The target is the hydrogenase maturation factor HypA from Azospirillum.

Target sequence: MHELSLCERLLDLLQEESRRHAFRRVTRIRLAVGQFACVDPDALRFAFDVVRRDTLADGAAVDIVQPPGLVWCDDCACEREVPSRLACCPTCGGQRLSPRGGDDLTLVELEVV

Starting nanobody, numbered sequentially along the chain: QVQLQESGGGLVQAGGSLRLSCAASRSISDVIGTNWYRQPPGMQRELVATILSSGRTFYADSVKGRFTISRDRARNTVYLQMNSLKPEDTGVYYCNAWLDLPGPIEFKSYWGQGTQVTVSS

Predicted starting complex, target first:
């Protein structure tokens, strides 16, 4: 389950950040998982809850948001936000769309003590 | 960053086999994991198989026992061996890899362009 490996790496990086910035515990985490990343946010939350037990992130509030996918619409010659890879251009209905973003997992916010 | 190029798709009869390749533009030993997804006609992409940097593998229930993911680190290539193919395996197959980026915590997902697999009855 690839969500588990992402969560394990996230915790490793949080531990490194705690040493670098001298904090002891994490109280809030906000993750952005783009619509084009193909990561189920419920599966990600479940995996994170499992791997974070007895770590600096145990008990932290976890917030997961899913920004829309970003595409270039050839017919409109501009960027569009779409809710999925199956969507057509929301303006012209065209299907000539090229991905431009929304395929990342990013730590958007971190609160610590 | 990494560029991924899939190959090996095609038309095959039910019960047949195909081997997909995903060539990476740089070493794949540093990635968090490499995945194969497939997109059936008119549906969202679905995870098919995963190989982690450790070599541990995971499979969707629908392909377990029929598909095998593997890698060749010397060739920077990940493979999907697909046996006992069924018509429901039809779709565009995408290679996907996750890397962590330097700086703030950010994991970047990289995708190939896809290769079509069509399984006829």
């Amino acid at each position: 389950m690839h969500e588990l490996s992402l969560c394990e790496r996230l915790l490793d990086l949080l531990q490194e950040e705690s040493r670098r910035h001298a904090f002891r515990r994490v109280t809030r985490i906000r993750l952005a998982v783009g619509q084009f990343a193909c990561v189920d946010p419920d599966a990600l939350r479940f995996a994170f809850d499992v791997v974070r037990r007895d770590t600096l992130a145990d008990g932290a509030a976890v917030d997961i948001v899913q920004p829309p996918g970003l595409v270039w619409c050839d017919d409109c010659a501009c960027e569009r936000e779409v809710p999925s890879r199956l969507a057509c251009c929301p303006t012209c209905g065209g299907q000539r769309l090229s991905p431009r973003g929304g395929d990342d997992l990013t730590l958007v916010e971190l609160e610590v003590v | 960053q990494v560029q991924l190029q899939e190959s090996g798709g095609g038309l095959v009869q039910a019960g047949g086999s195909l081997r997909l390749s995903c060539a990476a533009s740089r070493s794949i030993s540093d990635v968090i994991g490499t995945n194969w997804y497939r997109q059936p006609p008119g549906m969202q992409r679905e995870l098919v198989a995963t190989i982690l940097s450790s070599g541990r593998t995971f499979y969707a229930d629908s392909v377990k026992g029929r598909f095998t993911i593997s890698r060749d680190r010397a060739r920077n290539t990940v493979y999907l061996q697909m046996n006992s193919l069924k018509p429901e395996d039809t779709g565009v197959y995408y290679c996907n890899a996750w890397l962590d980026l330097p700086g703030p915590i950010e994991f970047k997902s990289y995708w190939g362009q896809g290769t079509q697999v069509t399984v006829s009855s």

All structures and binding effects described here come from computation, and none has been measured.

The first variant, D100Y in the binder's CDR3, ranks far worse than the starting design, which serves as the reference until a variant outranks it. Asp100 forms a salt bridge with target Arg9, which neutral tyrosine cannot do. The variant has no reliably modelled position on the target, so the lost charge pair is a likely cause but an inferred one.

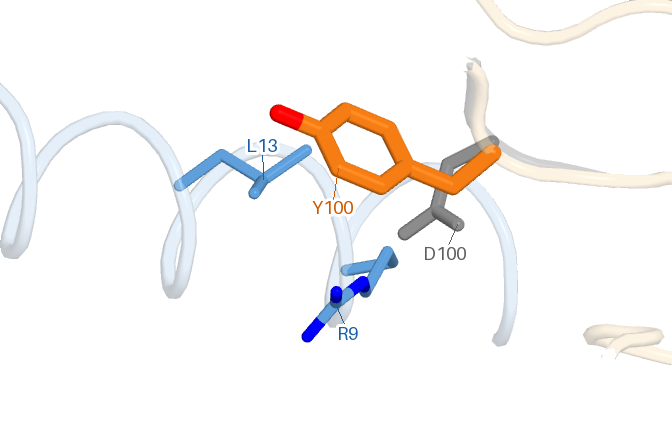
D100Y beside target Arg9 and Leu13, with the old side chain in gray, the new one in orange and target residues in blue. Dashes in these pictures mark polar contacts in a single prediction; some don't hold up in repeat predictions, and the text doesn't count them.

S109L, also in CDR3, sends computed binding sharply down. Binder Ser109 rests against target Asp103, and their backbones share a hydrogen bond. With leucine the complex cannot be placed with confidence, perhaps because the closely paired backbones leave little room for a branched side chain.

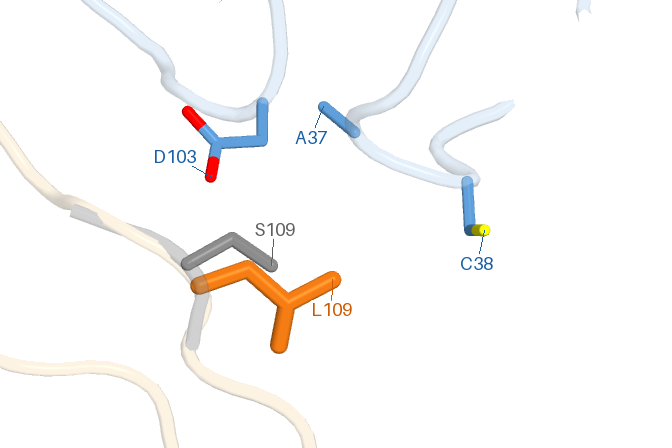
S109L with target Ala37, Cys38 and Asp103.

With S109A at the same position, predicted affinity is higher. Alanine keeps the backbone hydrogen bond to target Asp103 but gives up serine's packing against it, while binder Asn35 gains contact with target His2. The hydroxyl appears dispensable, and a minimal side chain may let the backbones pair more comfortably. This variant becomes the reference.

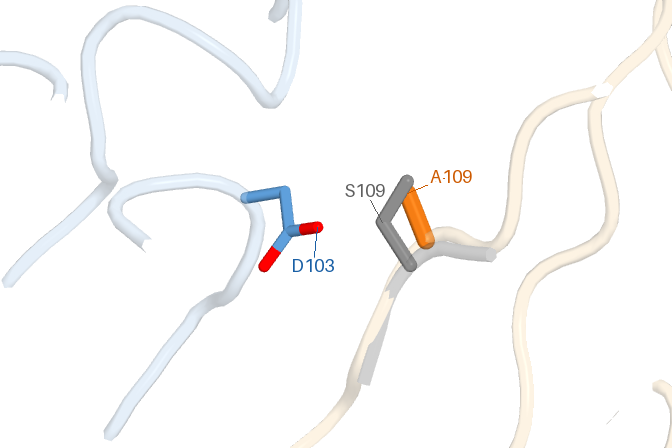
S109A with target Asp103.

The CDR2 replacement T50W scores far below the reference. Binder Thr50 lies against target His2, whereas tryptophan yields no dependable binding arrangement. Its large ring system probably crowds the target's N-terminus.

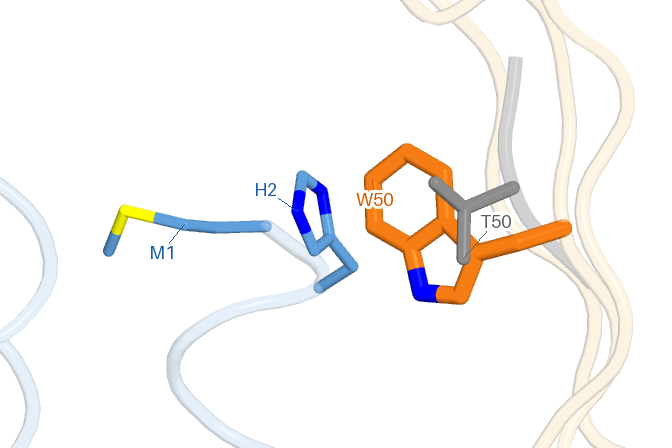
T50W with target Met1 and His2.

Made together in CDR3, L101Q and E106S are predicted to stabilize the complex. Binder Glu106 sits near the like charge of target Asp104; serine removes that charge, and both hydrogen-bonds to and packs against target Thr106. Binder Leu101 has no consistent target contact, and glutamine only grazes Asp104. Binder Asp100 loses its packing on target Arg9 but keeps the salt bridge. The contacts suggest that Ser106 contributes more, although neither replacement is tested alone. Both are carried forward.

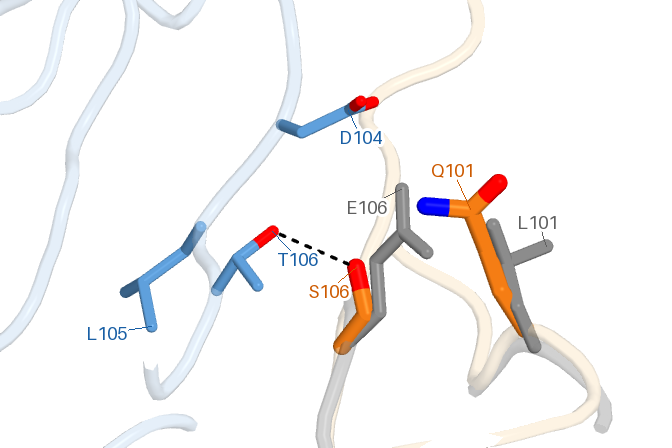
L101Q and E106S with target Asp104, Leu105 and Thr106.

Predicted affinity is much lower with W98Y in CDR3. Binder Trp98 spans target Leu6, Ala37, Val39, Asp104 and Leu105, a largely nonpolar patch where a helix, a loop and a strand meet. Tyrosine leaves the binding mode uncertain, which suggests that a smaller, more polar ring cannot cover the same surface.

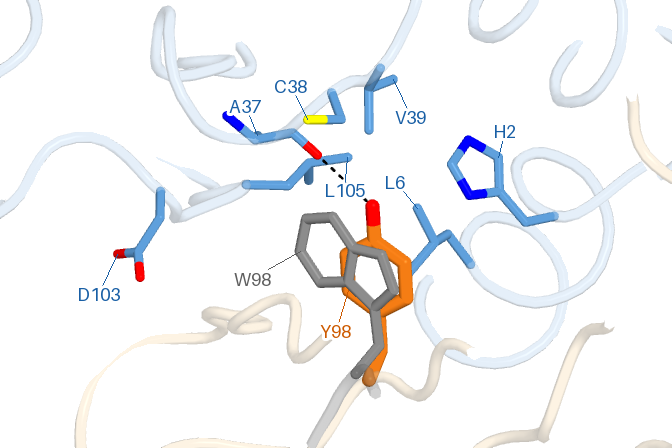
W98Y with target His2, Leu6, Ala37, Cys38, Val39, Asp103 and Leu105.

S106F, in CDR3, ranks far worse than the reference. Phenylalanine still touches target Thr106 but cannot make serine's hydrogen bond to it. Taken with the earlier glutamate, this suggests that the position suits a small, neutral hydrogen-bonding group better than bulk or negative charge.

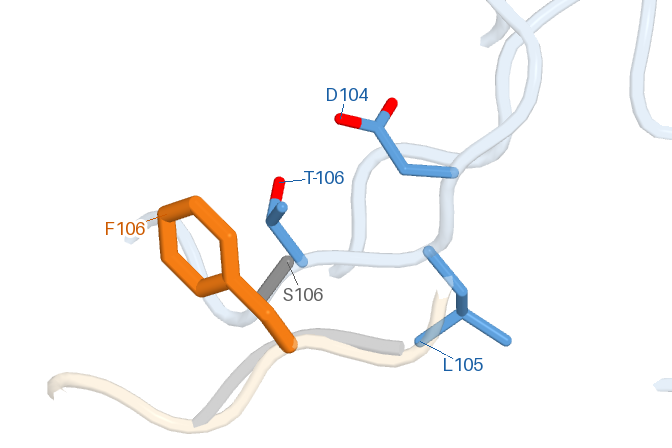
S106F with target Asp104, Leu105 and Thr106.

Computed binding drops steeply with T50Y in CDR2. Where threonine fits against target His2, tyrosine, like tryptophan, gives no trustworthy model of the complex. Tyrosine retains a hydroxyl, so size seems the more likely problem for both.

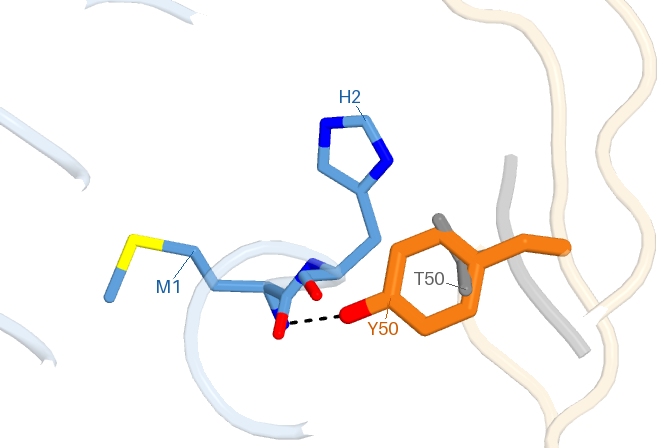
T50Y with target Met1 and His2.

G33N, in CDR1, scores above the reference. Binder Gly33 makes no lasting contact with the target, while asparagine hydrogen-bonds to the backbone of target His2 and to target Ser5. Binder Leu52 loses its contact with Ser5, but anchoring an amide at the start of the target's first helix apparently outweighs that loss. Asn33 joins Ala109, Gln101 and Ser106 in the reference.

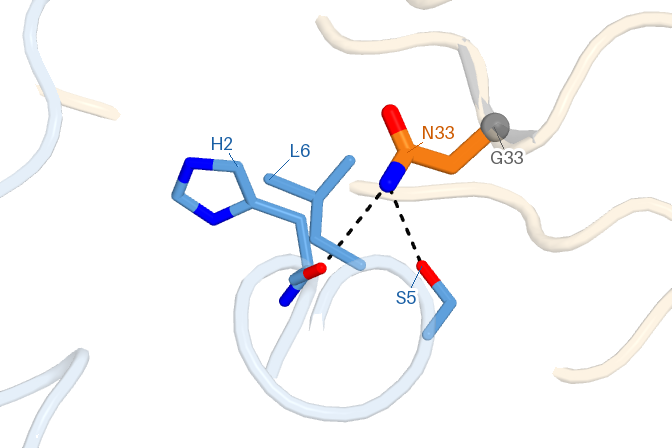
G33N with target His2, Ser5 and Leu6.

A109H in CDR3 is predicted to destabilize the complex severely. Histidine hydrogen-bonds to the backbone of target Phe36 and presses against target Ala37, Cys38 and Asp103, and binder Leu52 regains target Ser5. However, alanine's backbone bond to Asp103 disappears, binder Tyr37 loses its hydrogen bond and packing with Cys38, and binder Asn35 leaves target His2. As suspected for leucine, a large side chain here seems to displace interactions worth more than those it adds.

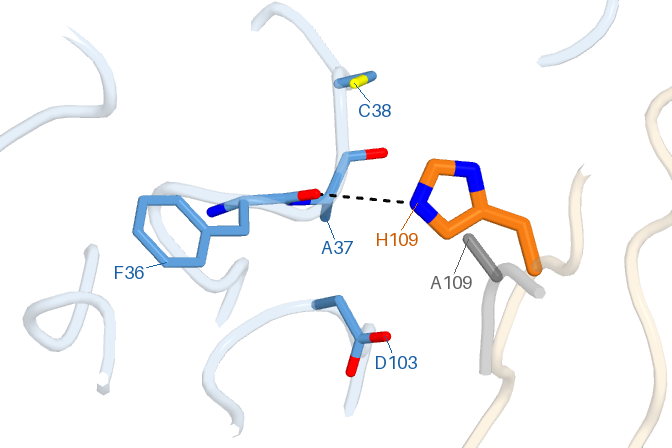
A109H with target Phe36, Ala37, Cys38 and Asp103.

The CDR3 variant W98V ranks much worse. Valine is nonpolar but probably too short to reach across tryptophan's patch, from target Leu6 to Val39 and Leu105, and no convincing bound structure emerges. Alongside the tyrosine result, this implies that neither hydrophobicity nor aromaticity is enough without the breadth of the indole ring.

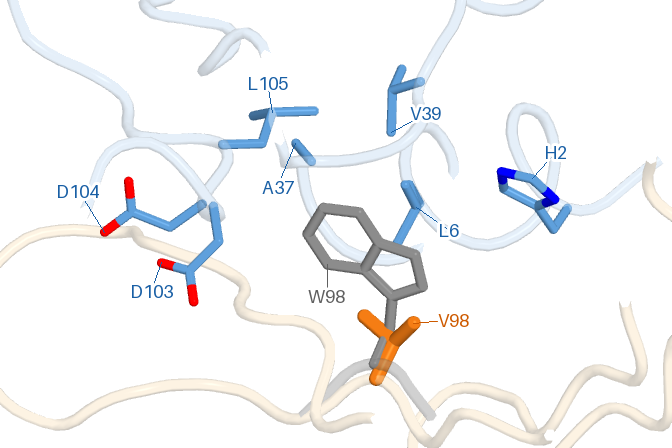
W98V with target His2, Leu6, Ala37, Val39, Asp103, Asp104 and Leu105.

With D100I in CDR3, computed binding goes far down. Isoleucine trades the salt bridge to target Arg9 for packing against Arg9 and Leu13, and binder Gln44 loses its hydrogen bond to target Ser84. Both uncharged replacements at this position fare badly, which points to aspartate's charge as the useful feature.

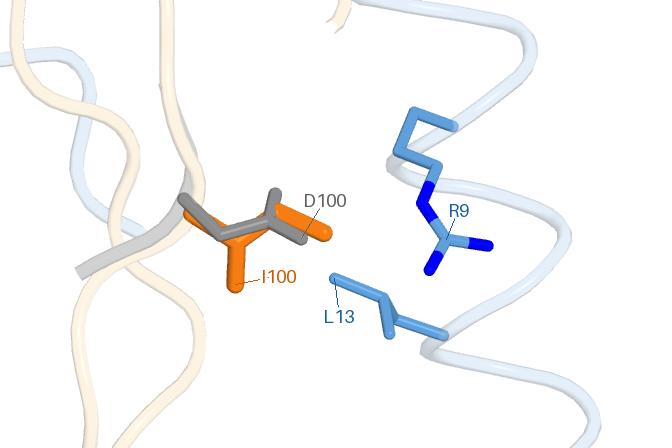
D100I with target Arg9 and Leu13.

I105T, in CDR3, lowers predicted affinity. Threonine preserves the backbone hydrogen bond with target Leu107 and the packing against target Leu13 and Leu107, but no longer reaches target Leu14. Neighbouring binder Ser106 also loses its hydrogen bond to target Thr106. A shorter, polar side chain is probably a poorer match for this cluster of leucines.

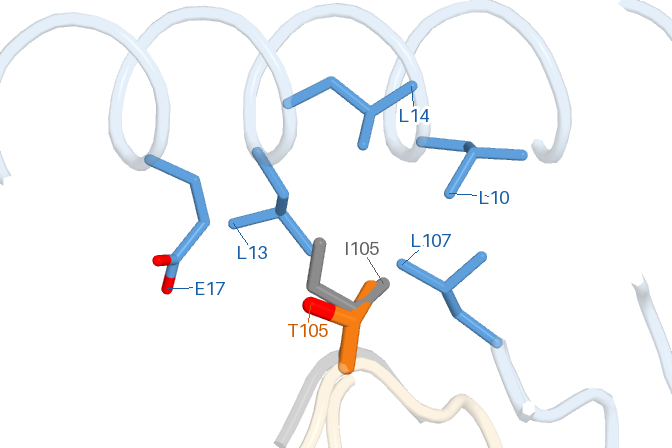
I105T with target Leu10, Leu13, Leu14, Glu17 and Leu107.

N35D in CDR1 scores far below the reference. Aspartate keeps asparagine's packing on target His2 and adds a hydrogen bond to it. Binder Gln101 gains a hydrogen bond to target Asp104, while binder Leu47 loses contact with His2. These contacts do not explain so large a fall; the cost of partly burying a charge is one possibility.

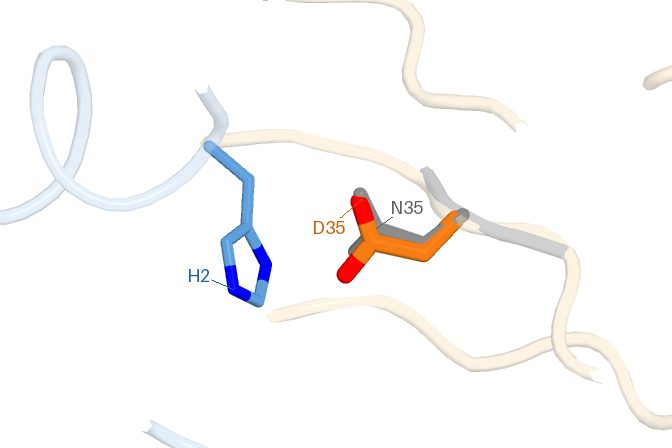
N35D with target His2.

Combining T50L and F58I in CDR2 gives a much lower predicted affinity. Leu50 keeps threonine's contact with target His2 and adds target Met1, but Ile58 only brushes Met1, against which phenylalanine packs. Binder Asn35 and Leu47 both lose His2, and binder Gln44 loses its hydrogen bond to target Ser84. The fit around the target's N-terminus appears disturbed, though the effects of the two replacements cannot be separated.

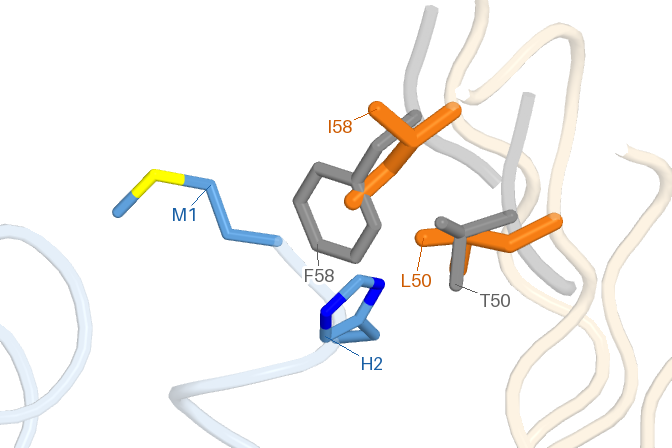
T50L and F58I with target Met1 and His2.

F107A, in CDR3, ranks worse than the reference. Alanine retains the backbone hydrogen bond with target Leu105 but loses the ring's packing against target Leu6, Arg9, Leu10, Leu13 and Leu105, the probable source of the penalty. The surviving backbone bond, and renewed packing of binder Asp100 on Arg9, may limit the damage.

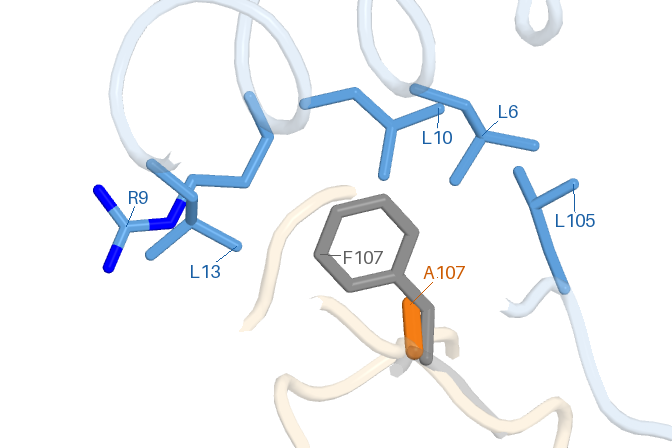
F107A with target Leu6, Arg9, Leu10, Leu13 and Leu105.

The best design overall carries G33N, L101Q, E106S and S109A. It ranks far better than the starting nanobody, and its interface is predicted with confidence.

Final sequence: QVQLQESGGGLVQAGGSLRLSCAASRSISDVINTNWYRQPPGMQRELVATILSSGRTFYADSVKGRFTISRDRARNTVYLQMNSLKPEDTGVYYCNAWLDQPGPISFKAYWGQGTQVTVSS

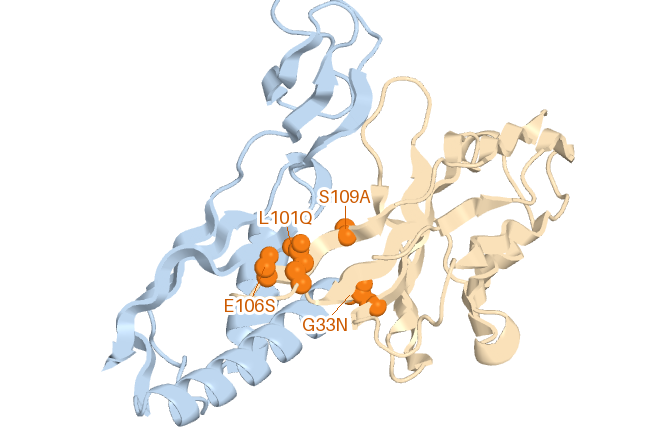
The final complex, with the target in pale blue, the binder in pale orange and side chains that differ from the start as orange spheres.

Against HypA, the predictions favor a CDR3 whose backbone at positions 105, 107 and 109 pairs with target Leu107, Leu105 and Asp103. Around that pairing they favor substantial nonpolar side chains: binder Trp98 across the patch at target Leu6, Ala37 and Val39, and binder Ile105 and Phe107 against the leucines of the first helix. The preferred polar groups on the binder are an aspartate at 100 for target Arg9, a small hydroxyl side chain at 106 for target Thr106, and an amide at 33 for target His2 and Ser5.

The predictions also favor keeping the binder's fit around target Met1 and His2, formed by neutral Asn35, compact Thr50, Leu47 and Phe58. Framework Tyr37, Arg45 and Trp111 meet target Cys38, though replacements there are untested. The changes to avoid are bulk at binder positions 50, 106 and 109, smaller side chains at 98, 105 and 107, removal of the charge at 100, and negative charge at 35 and probably at 106.